# Reading the interface between SarZ and a helical minibinder

An arginine stood out on one helix of the target, the HTH-type transcriptional regulator SarZ. Its long, positively charged side chain lay between a proline and a pair of small alanines.

Target sequence: MDNKEKIYEEALKLDNQICFPLYAASRLIVRKYRPMLEKIGLTYPQYLVMMVLWENKNMNVKDLGEKLYLDSGTLTPLLKRLEAADFISRERDKKDERTVIINLTDKGTKLKQDAKEIPISMMEDCCGESIDLIKLRESLNELIKSLK

Starting minibinder, 94 residues: GYYARLIAREERRLDRLAHRLYRQQRALAAARAAAGGEEEDEEEKKTKKLIMEAQYVFDDLMELREDMKGGVSPAQMARFRSLVRRVEALLDAQ

The two are predicted to dock like this:
Amino acid sequence: MDNKEKIYEEALKLDNQICFPLYAASRLIVRKYRPMLEKIGLTYPQYLVMMVLWENKNMNVKDLGEKLYLDSGTLTPLLKRLEAADFISRERDKKDERTVIINLTDKGTKLKQDAKEIPISMMEDCCGESIDLIKLRESLNELIKSLK
Amino acid sequence: GYYARLIAREERRLDRLAHRLYRQQRALAAARAAAGGEEEDEEEKKTKKLIMEAQYVFDDLMELREDMKGGVSPAQMARFRSLVRRVEALLDAQ
């Protein structure tokens, strides 16, 4: 086996893949969130939507999809379920019927208090001194930017 | 296409199930508001758990539907139908 074929063979091994740790970490993190999020009635994608709204109070659907990297086919059913739980309301912009504005309800606003321990619990579970979360986030954002 | 027509039929069923889920979520929210913060009983906890599980299956279905836009395998179609039937069973258990 020449050196070129050995390099190709090593490149196909799972342990040498950069992308597999990203895939695995993503799935493991979401699974760790699930028991905490079930207690407050959210799935993980719903939690992401709520975090954006807790920071911004309202947002149109287009901007929300752009911020979360979700298309409308995925986002609209998600928002309908949040509306059904009375955490958000949806309304059309009076001046542009194509624009849908997402607002927090009073119940959705109060939910933030029930959720405030979740980031702390995740940091305790994931934060060993060996993981620099700020540097990791920066690298992941650079990767996302290059993949767009 | 052949798979496009099969998917369209299952999507109409899924849409009806989504409306059922919406109504059950609204009913639960209304019941919680009327209870005024009182502790949930065992029946309420069961209903809440079934609704949450149905929501997770809906999330899985939305991801699978997105994957299927690029082409549908028999395995994907079988899984799609299986997940639709699981949502139906969860909602029927209410």
């Amino acid at each position: 086996m020449d050196n070129k074929e050995k390099i190709y063979e090593e490149a196909l091994k799972l342990d040498n893949q950069i992308c597999f740790p990203l895939y695995a970490a993503s799935r493991l993190i979401v699974r760790k969130y699930r028991p905490m999020l079930e207690k407050i009635g959210l799935t993980y994608p719903q939690y992401l939507v709520m975090m954006v709204l807790w920071e911004n109070k309202n947002m149109n659907v287009k901007d929300l999809g752009e911020k979360l990297y979700l298309d409308s086919g995925t986002l609209t059913p998600l928002l309908k379920r949040l509306e059904a739980a009375d955490f958000i309301s949806r309304e059309r912009d009076k001046k542009d019927e194509r624009t849908v504005i997402i607002n927090l309800t009073d119940k959705g606003t109060k939910l933030k208090q029930d959720a405030k321990e979740i980031p702390i619990s995740m940091m305790e579970d994931c934060c060993g001194e060996s993981i620099d979360l700020i540097k990791l986030r920066e690298s992941l954002n650079e990767l996302i930017k290059s993949l767009k | 296409g052949y798979y496009a027509r099969l998917i369209a039929r299952e999507e109409r069923r899924l849409d009806r199930l989504a409306h059922r889920l919406y109504r059950q979520q609204r009913a639960l929210a209304a019941a919680r508001a009327a209870a005024g913060g009182e502790e949930e009983d065992e029946e309420e906890k069961k209903t809440k758990k079934l609704i949450m599980e149905a929501q997770y299956v809906f999330d899985d279905l939305m991801e699978l539907r997105e994957d299927m836009k690029g082409g549908v395998s028999p395995a994907q179609m079988a899984r799609f139908r299986s997940l639709v039937r699981r949502v139906e069973a969860l909602l029927d258990a209410q």

That arginine was the target's Arg81. All structures and binding effects described here, however believable, were computed and not measured. Each variant was made from the best design so far, called the reference, and compared with it.

## Binder helix 2 and its neighbours

Swapping the binder's lysine 46 to arginine and glutamine 55 to serine gave a predicted loss. Neither this variant nor the starting design could be placed reliably on SarZ, so no contacts explained the difference.

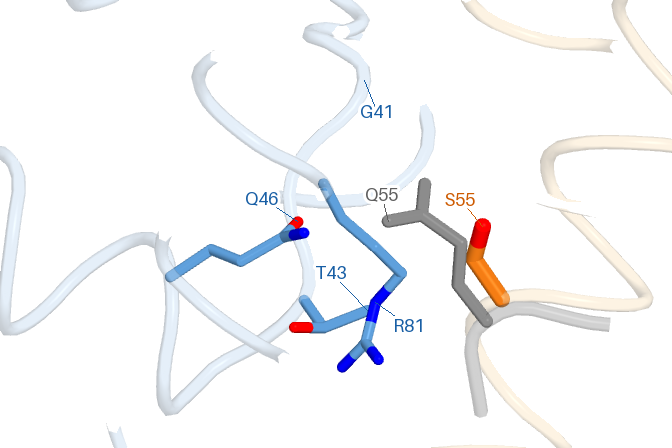
Binder glutamine 55 to serine near target Thr43, Gln46 and Arg81, with the old side chain gray, the new one orange and target residues blue. The close-ups each come from a single predicted structure, whose polar contacts are dashed; the description keeps to bonds found in a majority of the models.

A variant combining arginine 26 to glutamine, glutamine 55 to leucine and phenylalanine 58 to tyrosine was a poorer predicted binder. It removed a charge from helix 1 and rearranged the polar groups of helix 2, but its position on the target remained uncertain.

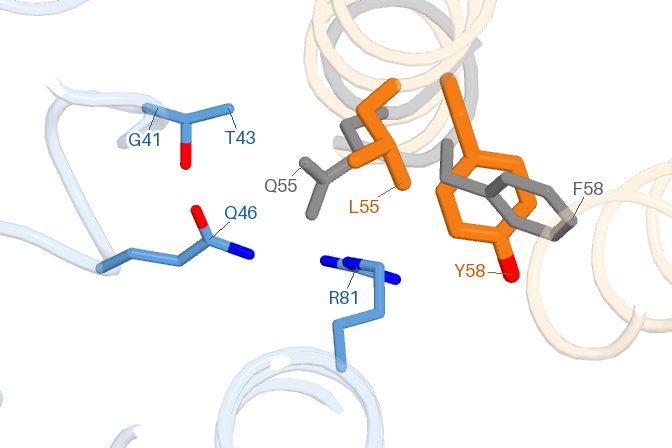
Binder glutamine 55 to leucine and phenylalanine 58 to tyrosine, near target Thr43, Gln46 and Arg81.

Methionine 52 to tryptophan, glutamate 66 to lysine and lysine 69 to histidine were together predicted to diminish binding. Both bulk and charge changed along helix 2, with no dependable structure to show which mattered.

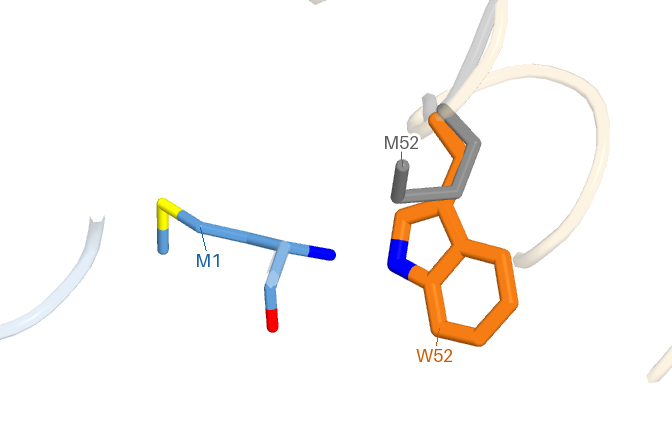
Binder methionine 52 to tryptophan near target Met1, with the old binder laid onto the new pose.

Leucine 21 to tryptophan, lysine 48 to phenylalanine and tyrosine 56 to histidine also brought a predicted loss. The new rings on helices 1 and 2 produced no clear binding mode, and the starting design remained the reference.

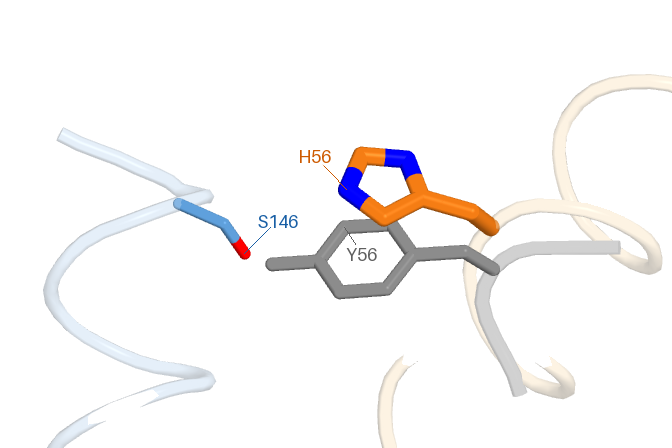
Binder tyrosine 56 to histidine near target Ser146, with the old binder laid onto the new pose.

Alanine 18 to glutamate with glutamine 55 to asparagine made a better predicted binder, which became the reference. The binder now had a credible placement. Its Asn55, one carbon shorter than glutamine, hydrogen-bonded to target Gln46 and Arg81, while its Glu18 grazed target Pro77. Those bonds may have helped to settle helix 2, although neither swap was tested alone.

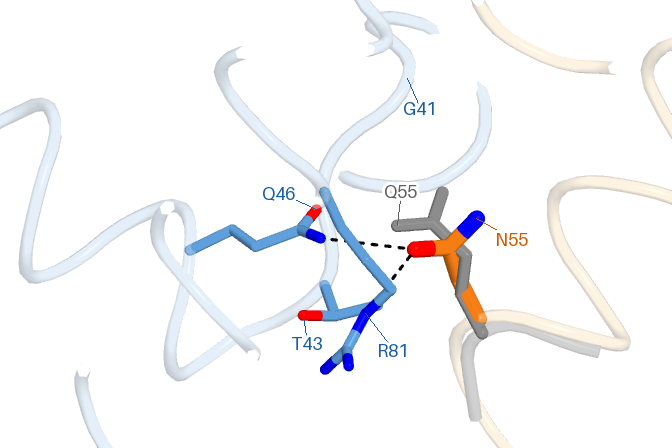
Binder glutamine 55 to asparagine, near target Gly41, Thr43, Gln46 and Arg81.

Changing methionine 52 to tyrosine and asparagine 55 to arginine caused a large predicted loss. In the reference, binder Met52 lay against the target's loop at Gly41 and Leu42, whereas the variant had no reliable placement. A rigid ring may have fitted that loop less well than flexible methionine, and arginine would have put a positive charge where asparagine had bonded to target Arg81.

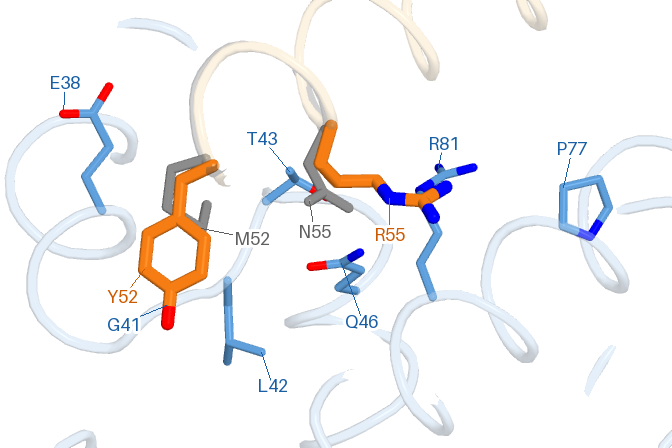
Binder methionine 52 to tyrosine and asparagine 55 to arginine, laid onto the earlier design's pose near target Gly41, Leu42, Gln46 and Arg81.

Methionine 52 to lysine with methionine 62 to tyrosine was predicted to diminish binding sharply. Both methionines had made packing contacts, binder Met62 with target Pro77, and the placement again became uncertain. Either a charge against the loop or a bulky ring against the proline could have been responsible.

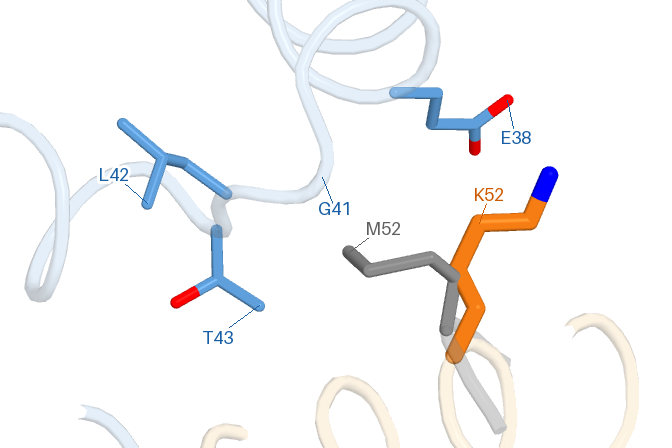
Binder methionine 52 to lysine, near target Glu38, Gly41, Leu42 and Thr43.

## Binder helix 1 and the target's alanine pair

The variant with glutamate 18 to arginine and glutamine 25 to methionine was a much poorer predicted binder. Binder Glu18 had brushed target Pro77, and binder Gln25 had rested on target Ala84, but the new side chains could not be located with confidence. Reversing a charge near the target's Lys80 and Arg81 was one plausible cause.

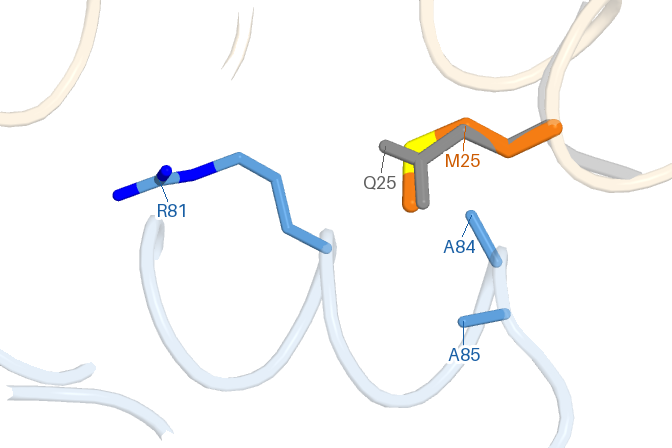
Binder glutamine 25 to methionine, near target Arg81, Ala84 and Ala85.

Leucine 21 to serine and alanine 29 to valine produced a large predicted gain, and both were carried forward. Binder Leu21 had only skimmed target Arg81, and serine made no lasting contact. Binder Ala29 had scarcely reached target Ala84, Ala85, Asp86 and Lys107, whereas valine packed against Ala85 and Asp86. Its two extra methyl groups may have closed a gap, though the serine could also have contributed.

Contacts shifted elsewhere too. Binder Tyr22, Gln25 and Met62 gained packing with target Glu83, Ala85 and Pro45, respectively. Binder Asn55 lost its hydrogen bonds, and binder Glu53 lost a salt bridge to target Arg34, suggesting that closer packing could outweigh those polar links.

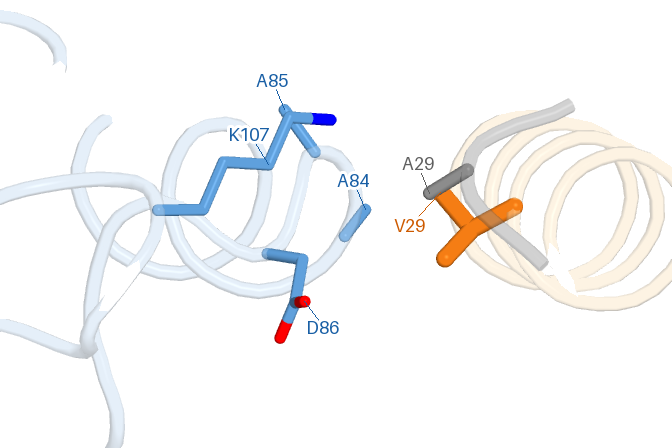
Binder alanine 29 to valine, near target Ala84, Ala85, Asp86 and Lys107.

Glutamate 18 to leucine, tyrosine 22 to arginine and lysine 69 to arginine led to a predicted loss. In the reference, binder Glu18 now packed against target Pro77 and formed a salt bridge with Arg81, which leucine could not supply. Binder Tyr22 had covered target Lys80, Glu83 and Ala84, while arginine gave up Glu83 and brought a like charge close to Lys80. At binder position 69, a salt bridge to target Asp71 disappeared even though the charge was conserved.

Binder Arg26 also lost its bonds to target Glu83 and Asp86, and the return of binder Glu53's salt bridge evidently did not compensate.

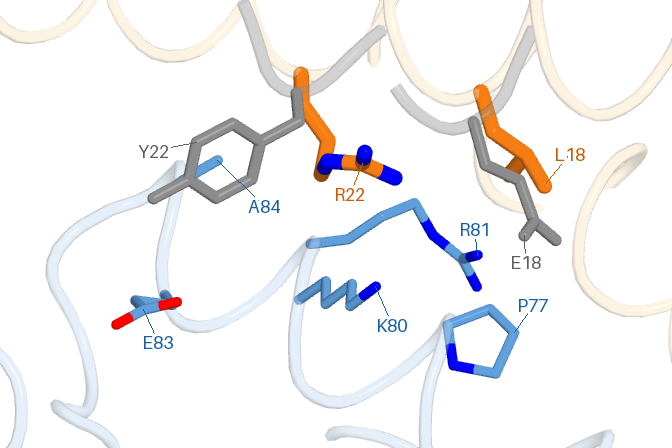
Binder tyrosine 22 to arginine and glutamate 18 to leucine, near target Pro77, Lys80, Arg81 and Ala84.

Pairing tyrosine 22 to arginine with glutamine 25 to arginine gave a poorer predicted binder. Both side chains still packed around target Ala84, but binder Arg22 approached target Lys80 and binder Arg25 approached target Lys107. Binder Arg26 again lost its polar links, and binder Met52 moved off target Glu38. Accumulating positive charge beside the target's lysines may have been costly.

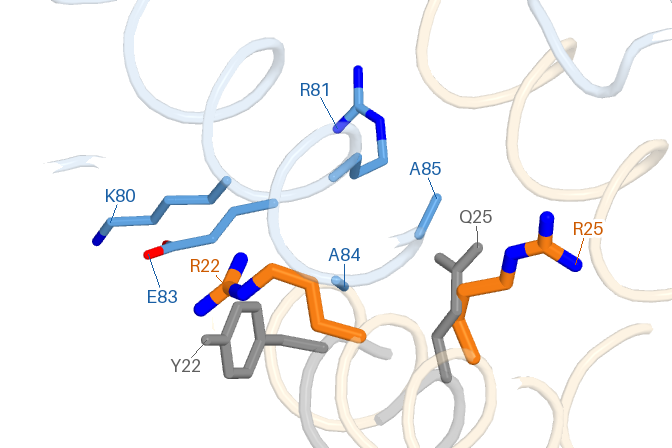
Binder tyrosine 22 to arginine and glutamine 25 to arginine, near target Lys80, Arg81, Ala84 and Ala85.

## The middle of the site, around target Thr43

With tyrosine 56 to histidine and aspartate 59 to tryptophan, the predicted loss was large. Binder Tyr56 had lain across target Arg34, Glu38 and Thr43, hydrogen-bonding to Glu38. Binder Asp59 had linked two parts of the target, with a hydrogen bond to Thr43 and a salt bridge to Arg81, while also packing against Pro45. The variant could not be placed reliably. Tryptophan probably lacked both the charge and the compactness suited to this spot, but the smaller ring at position 56 may have shared the blame.

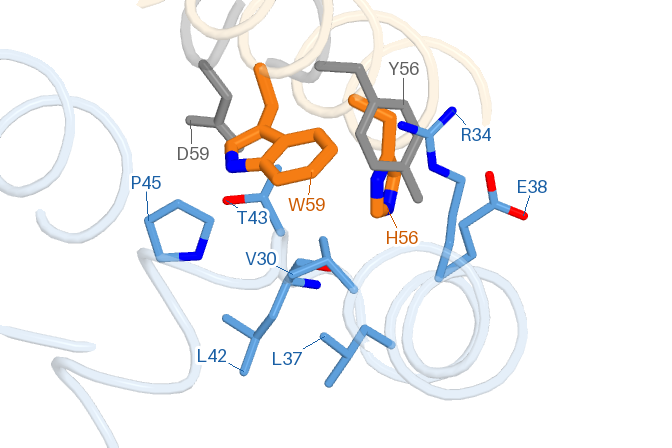
Binder aspartate 59 to tryptophan and tyrosine 56 to histidine, near target Arg34, Glu38, Thr43 and Pro45.

## The rim near target Lys80 and the positions beyond it

Histidine 19 to arginine, tyrosine 22 to arginine and methionine 77 to tyrosine were predicted to boost binding, and this variant became the reference. Binder position 19 lost its faint contact with target Lys80, and position 77, on helix 3, had no stable target contact before or after. Binder Arg22 packed against target Lys80, Arg81 and Ala84 despite the nearby like charge, and binder Arg26 once more lost its polar links.

These contacts did not explain the gain. Because Arg22 had also appeared in two poorer variants, the accompanying swaps seemed to decide the direction.

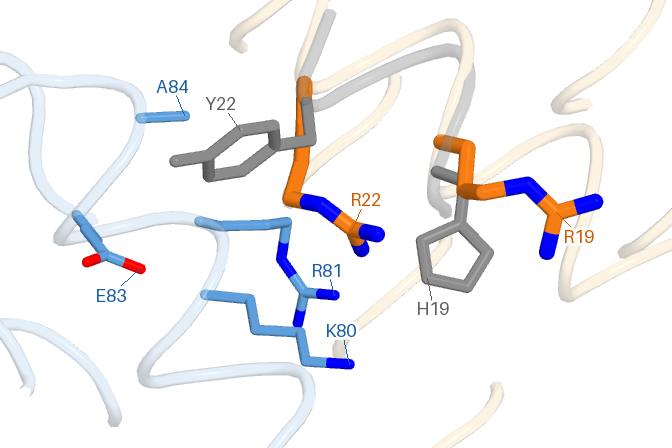
Binder tyrosine 22 to arginine and histidine 19 to arginine, near target Lys80, Arg81, Glu83 and Ala84.

Isoleucine 7 to leucine and serine 73 to threonine left predicted binding essentially unchanged and were not kept. Both were conservative swaps, in helix 1 and a binder loop, and neither position engaged the target before or after.

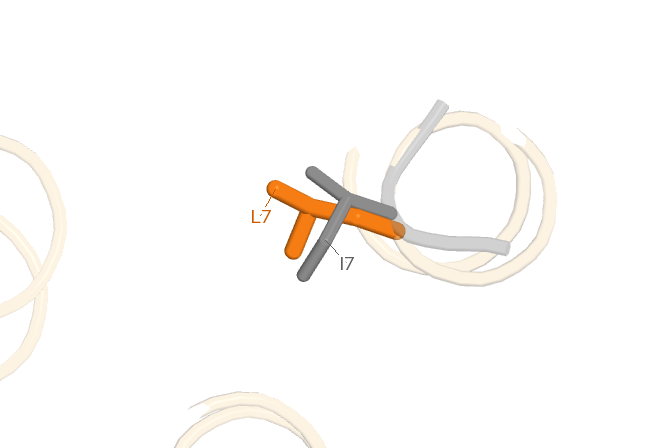
Binder isoleucine 7 to leucine, with no target residue near enough to be drawn.

## The packing positions of binder helix 2

Methionine 52 to glutamate with methionine 62 to isoleucine yielded a far poorer predicted binder. Binder Met52 had nestled against target Glu38, Gly41 and Leu42, but glutamate only grazed the first two, perhaps because an acid was unwelcome beside Glu38. Binder Met62 had spanned target Pro45 and Thr74, while the shorter, branched isoleucine reached only Thr74. The salt bridge from binder Glu18 to target Arg81 was lost as well.

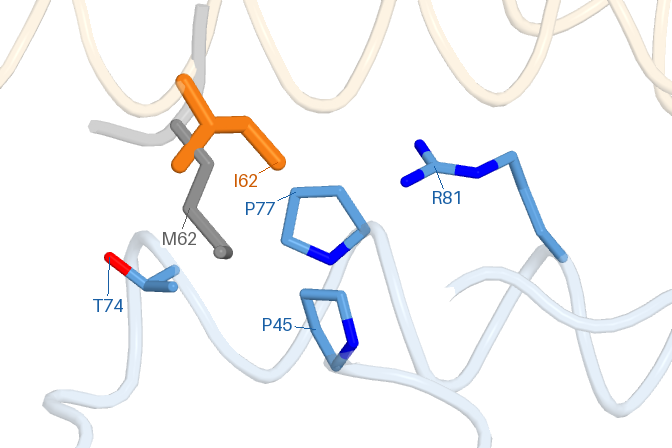
Binder methionine 62 to isoleucine, near target Pro45, Thr74, Pro77 and Arg81.

## The whole interface

The best design carried alanine 18 to glutamate, histidine 19 to arginine, leucine 21 to serine, tyrosine 22 to arginine, alanine 29 to valine, glutamine 55 to asparagine and methionine 77 to tyrosine. It was a far better predicted binder than the start, with a confidently modelled interface.

Final sequence: GYYARLIAREERRLDRLERRSRRQQRALVAARAAAGGEEEDEEEKKTKKLIMEANYVFDDLMELREDMKGGVSPAQYARFRSLVRRVEALLDAQ

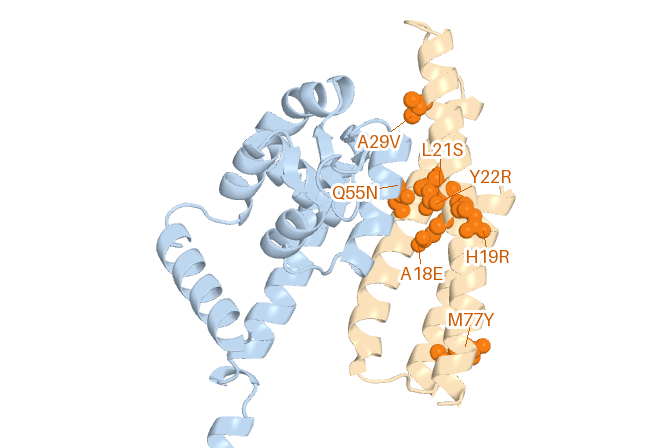
The final complex, with SarZ pale blue, the binder pale orange and side chains that differ from the start as orange spheres.

The predictions favored a binder that met target Arg81 with acids from two helices, Glu18 and Asp59, the latter also bonding to target Thr43. Along binder helix 2, they favored flexible nonpolar side chains at 52 and 62, with aromatic Tyr56 against target Arg34 and Glu38 and aromatic Phe58 against target Arg81. Binder Glu66 and Lys69 added polar links to target Thr74 and Asp71, respectively. On binder helix 1, the side chains at 22, 25 and 26 and a compact valine at 29 covered the target's alanine pair.

The predictions disfavored charged or aromatic replacements for binder Met52, a ring or branch at 62, loss of the acid at 18 or 59, and arginines at both 22 and 25. Since every variant combined swaps, these preferences were better supported for the combinations than for any single position.